Scientist: What does the starting design look like, and how does it sit? The target is an F5/8 type C domain-containing protein from Gammaproteobacteria.

Target: MGLLSKTISKLAPAQYLPSSGNPGQDDFSWSVSLNLGVWLKIETKNVQSLTLYIEYFDSRGKQLLLVDTQLQDGDTEILFSNLVKVPIKGSISDVSLLISYADPSFNFQIDELFIRVIEPPSDPTRLRKIS

Starting binder: MSDDKASQIVFRIMFKKLVKKFRKEGKSEKEIRKKGVEFWEFFFSLLEAKFSPEEIFKELLEFIKKN

Here is the predicted structure of the unmutated complex.
Amino acid sequence: MGLLSKTISKLAPAQYLPSSGNPGQDDFSWSVSLNLGVWLKIETKNVQSLTLYIEYFDSRGKQLLLVDTQLQDGDTEILFSNLVKVPIKGSISDVSLLISYADPSFNFQIDELFIRVIEPPSDPTRLRKIS
Amino acid sequence: MSDDKASQIVFRIMFKKLVKKFRKEGKSEKEIRKKGVEFWEFFFSLLEAKFSPEEIFKELLEFIKKN
Repeated sequence: MGLLSKTISKLAPAQYLPSSGNPGQDDFSWSVSLNLGVWLKIETKNVQSLTLYIEYFDSRGKQLLLVDTQLQDGDTEILFSNLVKVPIKGSISDVSLLISYADPSFNFQIDELFIRVIEPPSDPTRLRKIS
Repeated sequence: MSDDKASQIVFRIMFKKLVKKFRKEGKSEKEIRKKGVEFWEFFFSLLEAKFSPEEIFKELLEFIKKN
């Protein structure tokens, strides 16, 4: 059985991803780090691997970045969560999330979607008091 | 395994624990979803603060106990 995919969200780059640091050069390499979470409510009962990807375009063309893979073994809820570094050459566009699956009966809804750009803390001792 | 991977495994385990606890308590799906979002946002703040996987485990467990 071949793999199937479904786009679950389209993301505006300016909203979640900063612009490149050198906008005049197509081959400039940079990256952005994201904490990404997708909460699935699954309407079907399946046994399969599910994979979350970021799909985007840069100067290299279409890119697929694996975010997380989980086994669904009859589960009706799955939370994808991962910290990912998105490598980019030049400008980035057409950013979307997609889920890859094998079972054609697979059906789901997105309960929540979480995307945060990760920045290093400026004062780690102050931030460690989060409780 | 890297600290980032370990922290994600801890979060996934603790998230399942939170949801199971709330379902056993009979909480509504709306309330479970709201708390799940709060739990994920709390986890994110710990990652930003560079907490170790062990520190994250302790903080997430305390979140579950308080809620």

Colleague: The 67-residue minibinder lays two helices across the target's strands. From the first, Phe11, Phe15 and Val19 cover the target's Leu79 and Trp39, while Gln8 and Arg12 reach its Ser81 and Asp68. From the second, Trp40 lies over the target's Gly37 and Phe114, with salt bridges nearby. All structures and binding effects here are computed, so they are informed guesses rather than measurements.

Scientist: Would F44H, in the second helix, be a gain or a loss for binding?

Colleague: A predicted gain, and it becomes the working design. Phe44 rests against the target's Asn35 and Arg116. Histidine keeps the Arg116 contact, reaches Ile118 and hydrogen-bonds to Asn35, so a polar ring seems to suit this partly polar patch.

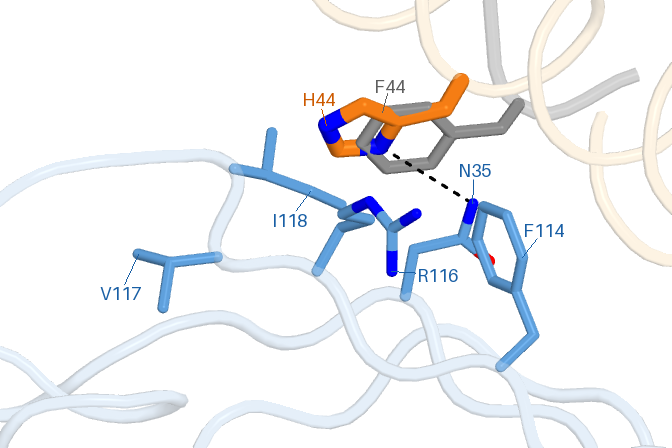
F44H beside the target's Asn35, Arg116 and Ile118, with the old side chain gray, the new one orange and target residues blue. The close-ups each come from a single predicted structure, whose polar contacts are dashed; the discussion ignores those that don't recur across predictions.

Scientist: Any binding penalty from V37L with L47K?

Colleague: Yes, a large predicted penalty, with no dependable placement of the binder. In the working design, Val37 touches the target's Glu112 and Leu47 its Asn35. Extra bulk at 37 or charge at 47 could be responsible.

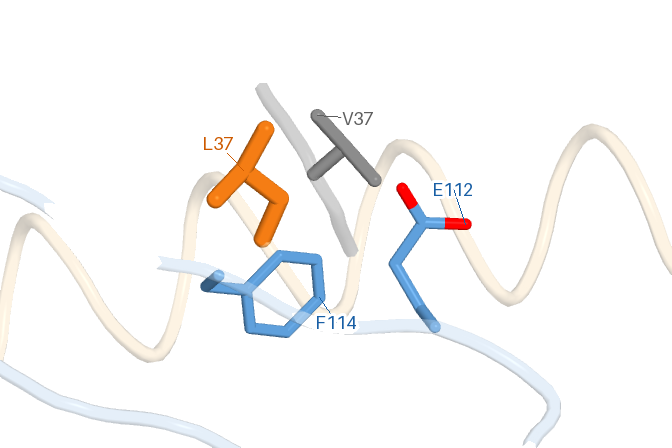
V37L near the target's Glu112 and Phe114.

Scientist: Is F15T with W40Q expected to enhance or reduce affinity?

Colleague: Expected to reduce it sharply, leaving the binding position uncertain. Phe15 covers the target's Trp39 and Leu79, and Trp40 its Phe114. Smaller, polar side chains probably bury that hydrophobic surface poorly.

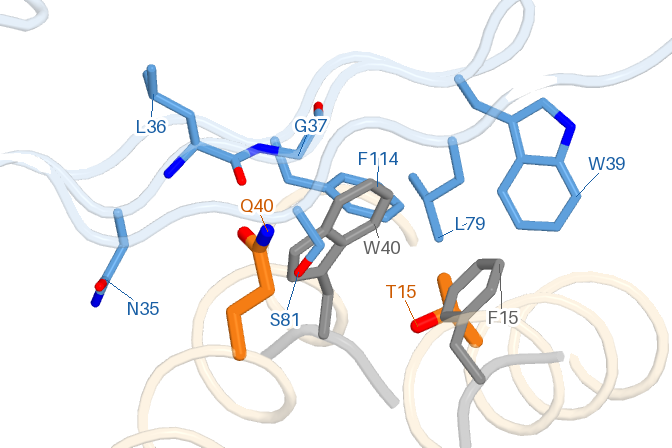
W40Q and F15T with the target's Gly37, Trp39, Leu79 and Phe114.

Scientist: True or false: the E41D variant would outperform the working design.

Colleague: False, the two are predicted to roughly tie, so Glu41 stays. The shorter aspartate still forms the salt bridge to the target's Arg116, suggesting that either acid can serve.

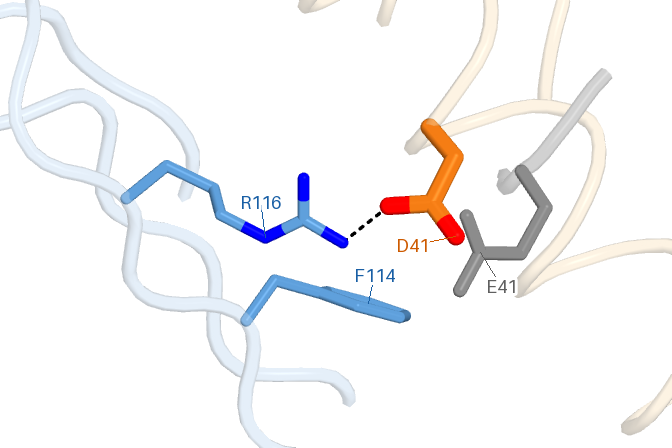
E41D beside the target's Phe114 and Arg116.

Scientist: Might F11W with E41R be expected to bind more poorly?

Colleague: Yes, far poorer binding is expected, and no convincing arrangement emerges. Arginine would put a positive charge where Glu41 pairs with the target's Arg116. Tryptophan may also crowd the target's Ser81, which Phe11 touches in the first helix.

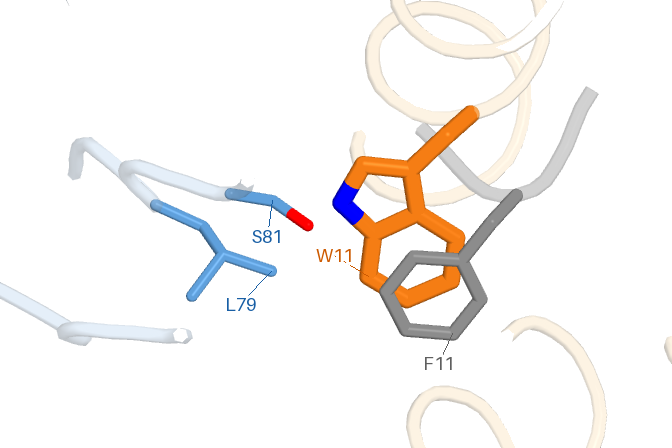
F11W near the target's Leu79 and Ser81.

Scientist: Would Q8N with R23S, both in the first helix, be a gain or a loss?

Colleague: A large predicted loss, without a trustworthy bound structure. Gln8 hydrogen-bonds to the target's Ser81, and Arg23 forms a salt bridge with its Glu77. Shorter side chains may fall short of those partners, though the two effects can't be separated.

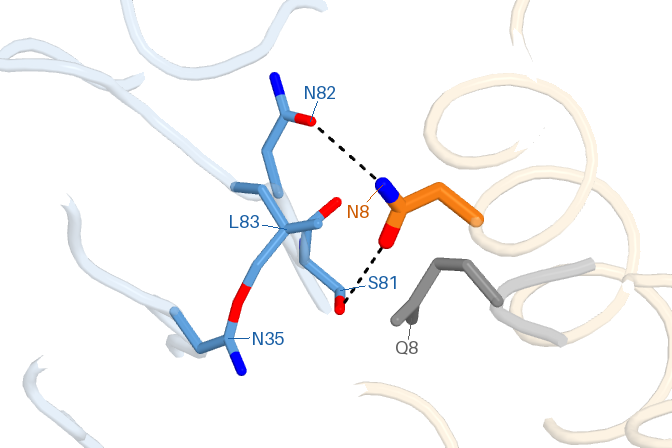
Q8N with the target's Ser81, Asn82 and Leu83.

Scientist: Does D4L with R33D carry a binding penalty?

Colleague: Yes, a heavy one in the prediction, which can't place the binder reliably. Asp4 contacts the target's Leu83, and Arg33 its Asp111. An aspartate facing that acid could be repelled, but the leucine may contribute too.

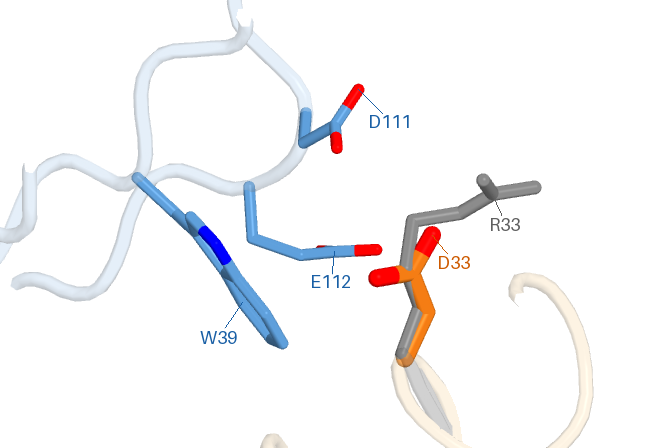
R33D near the target's Trp39, Asp111 and Glu112, with the variant laid onto the earlier design's pose.

Scientist: Should R12Q with W40V enhance affinity or reduce it?

Colleague: It's expected to reduce it greatly, and the docking is unresolved. Glutamine lacks the charge for Arg12's salt bridge with the target's Asp68, and valine offers much less surface than Trp40 to its Phe114. Either could matter.

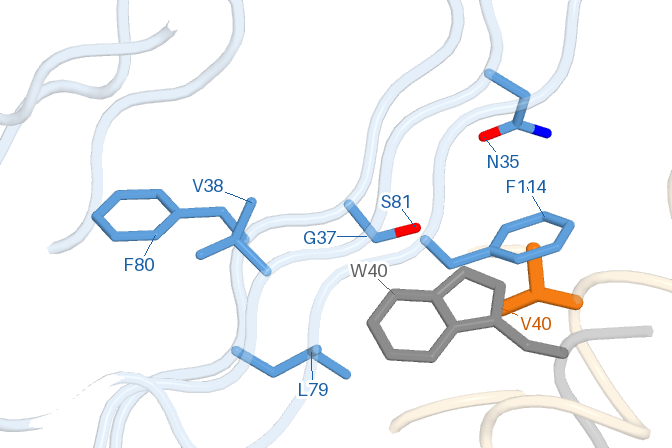
W40V among the target's Gly37, Leu79, Ser81 and Phe114.

Scientist: True or false: F15M with K50G would outperform the working design.

Colleague: True, it's predicted to bind better, and both replacements are kept. Methionine covers the target's Trp39 and Leu79 as phenylalanine does, perhaps fitting more easily because it is flexible. In the binder's loop, Lys50 has no consistent partner and Gly50 only grazes the target's Arg128. This round alone can't divide the credit.

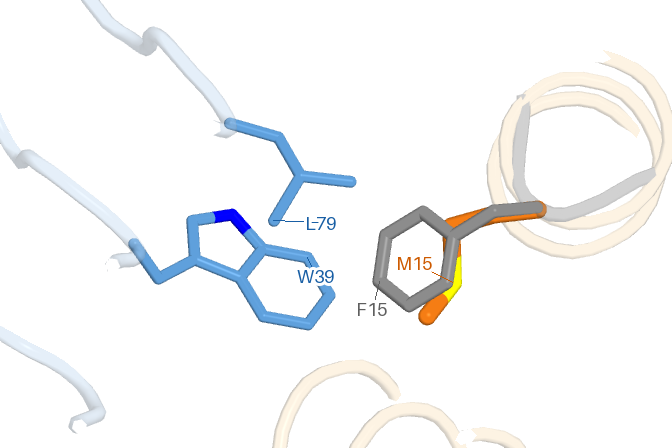
F15M against the target's Trp39 and Leu79, with the old binder laid onto the new pose.

Scientist: Might W40L with H44F bind more poorly?

Colleague: Yes, much poorer binding is expected, with no settled position on the target. Trp40 spans the target's Gly37, Trp39, Leu79 and Phe114, a lot for leucine to cover. Phenylalanine can't supply His44's hydrogen bonds, which now reach the target's Asn35 and the backbone of its Val117.

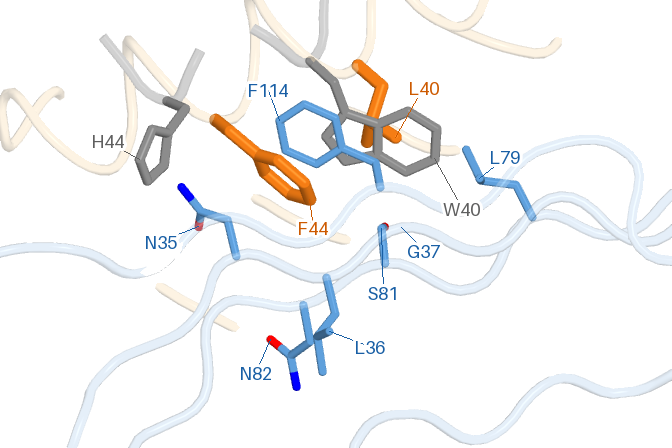
H44F and W40L with the target's Asn35, Gly37, Leu79 and Phe114.

Scientist: Is R23H with E48Q a gain or a loss?

Colleague: A predicted gain, and both join the working design. His23 only brushes the target's Glu77, giving up Arg23's salt bridge. In the second helix, Gln48 keeps Glu48's hydrogen bond to the backbone of the target's Glu119 and adds packing against Ile118 and Glu119. Removing a negative charge beside that acid plausibly helps, though neither replacement is tested alone.

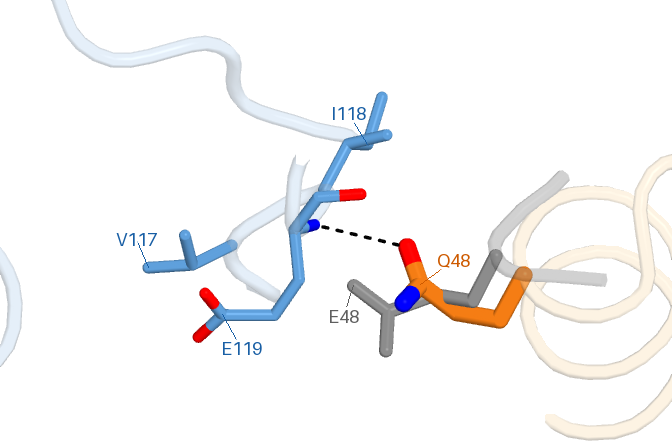
E48Q beside the target's Val117, Ile118 and Glu119.

Scientist: Any penalty from I32V with E41L in this round?

Colleague: Yes, a predicted penalty. Either side chain at 32 makes only marginal contact with the target's Trp39. Leu41 still meets the target's Phe114 but loses the salt bridge to Arg116, which looks the likelier cause. Arg33 also loses its packing against the target's Asp111.

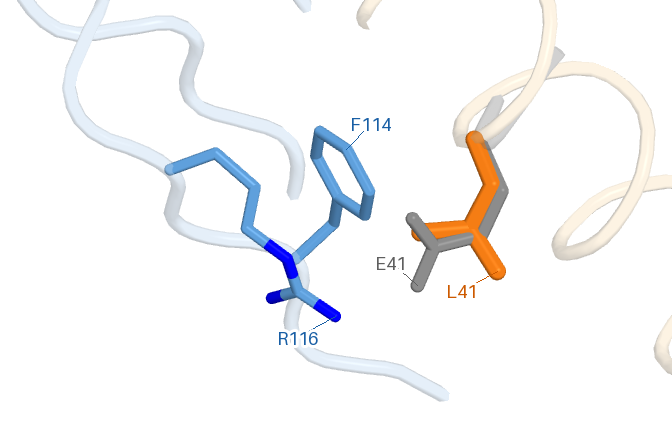
E41L beside the target's Phe114 and Arg116.

Scientist: Is M15F with H44F expected to be affinity-enhancing or affinity-reducing?

Colleague: Expected to be strongly reducing. Phe15 touches the same target residues as methionine. Phe44 still lies against the target's Asn35, Arg116 and Ile118, but without histidine's hydrogen bonds. Elsewhere, Gln8 loses its bond to the backbone of the target's Ser81, and Arg33 its salt bridge to the target's Glu77.

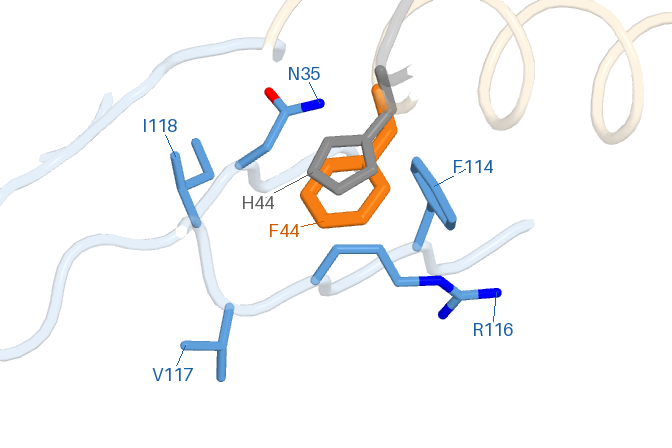
H44F with the target's Asn35, Arg116, Val117 and Ile118.

Scientist: True or false: H44N would outperform the working design.

Colleague: False, it's predicted to underperform badly, with no credible bound arrangement. Asparagine can form hydrogen bonds, but it may lack the reach and flat ring that let histidine link the target's Asn35 and Val117 while resting on Arg116 and Ile118.

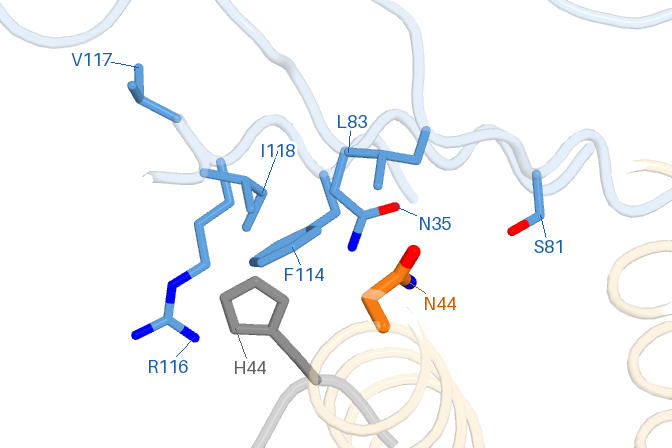
H44N among the target's Asn35, Arg116, Val117 and Ile118.

Scientist: Might H44F on its own bind more poorly?

Colleague: Yes, far poorer binding is expected. Phenylalanine sits against the target's Arg116, Val117 and Ile118, but the hydrogen bonds disappear, as does the binder's Phe43 contact with the target's Leu83. Together with asparagine's result, this suggests the position needs both a ring and hydrogen-bonding atoms.

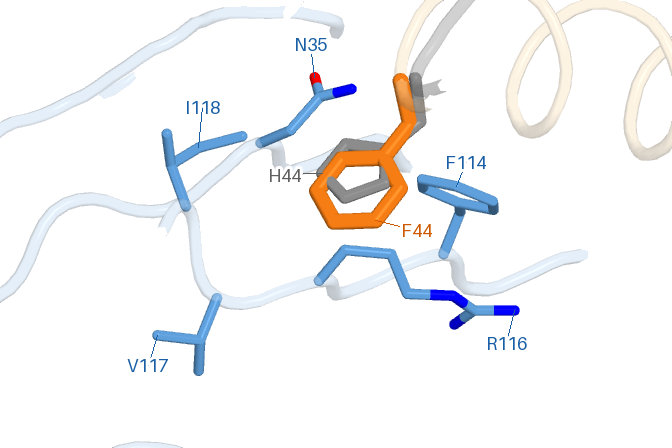
H44F beside the target's Asn35, Arg116, Val117 and Ile118.

Scientist: Would M15F alone be a gain or a loss?

Colleague: A predicted loss, which supports methionine's value in its own right. Both side chains cover the target's Trp39 and Leu79, so the local contacts don't explain it. Arg33's salt bridge to the target's Glu77 vanishes, hinting that the rigid ring shifts the fit.

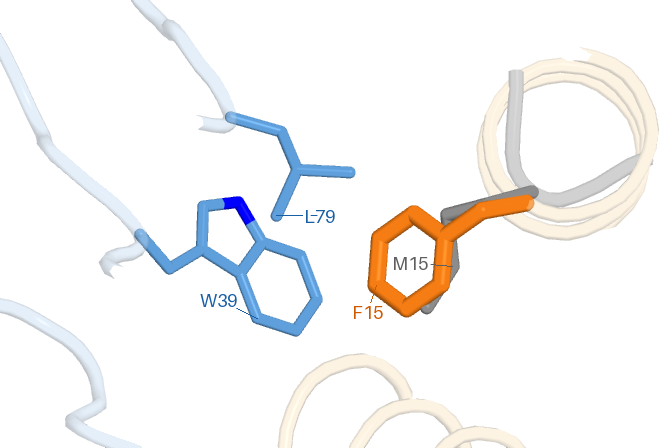
M15F against the target's Trp39 and Leu79.

Scientist: Any binding penalty from H23R with W40L?

Colleague: Yes, a large predicted penalty. Like histidine, Arg23 scarcely reaches the target's Glu77 here. Leu40 touches the target's Trp39 and Phe114 but gives up tryptophan's contacts with Gly37 and Leu79, and His44 loses its bond to the target's Asn35. The smaller side chain at 40 is the likelier cause, though it isn't isolated.

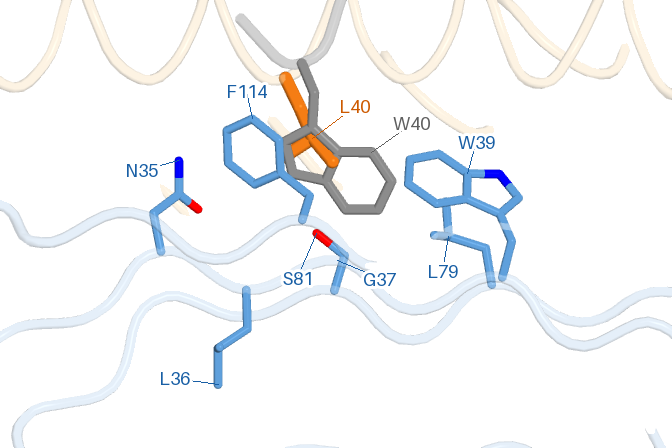
W40L with the target's Gly37, Trp39, Leu79 and Phe114.

Scientist: Which design comes out best overall?

Colleague: The one carrying F15M, R23H, F44H, E48Q and K50G. It's predicted to bind far better than the start, with a confidently modelled interface.

Final binder: MSDDKASQIVFRIMMKKLVKKFHKEGKSEKEIRKKGVEFWEFFHSLLQAGFSPEEIFKELLEFIKKN

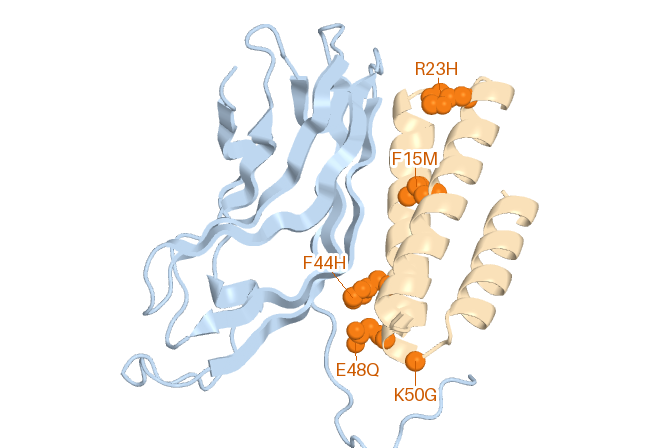
The whole final complex, with the target pale blue, the binder pale orange and side chains that differ from the start as orange spheres.

Scientist: So what does this target want from a binder?

Colleague: The predictions favor a hydrophobic center with well-matched polar edges. The clearest preferences are histidine at binder position 44, bonding to the target's Asn35 and Val117 backbone, and methionine at 15, over its Trp39 and Leu79. Tryptophan at 40 appears to suit the surface across the target's Gly37, Leu79 and Phe114, though that evidence comes from paired replacements.

Around that center, they favor an acid at 41 for the target's Arg116, and arginines at 12 and 33 for its Asp68 and Asp111. Glutamines at 8 and 48 bond to the target's backbone at Ser81 and Glu119. These preferences also rest largely on paired replacements.

They argue against phenylalanine or asparagine at 44 and phenylalanine at 15, and more tentatively against shrinking Trp40, removing the acid at 41, or setting like charges opposite the target's Arg116 and Asp111.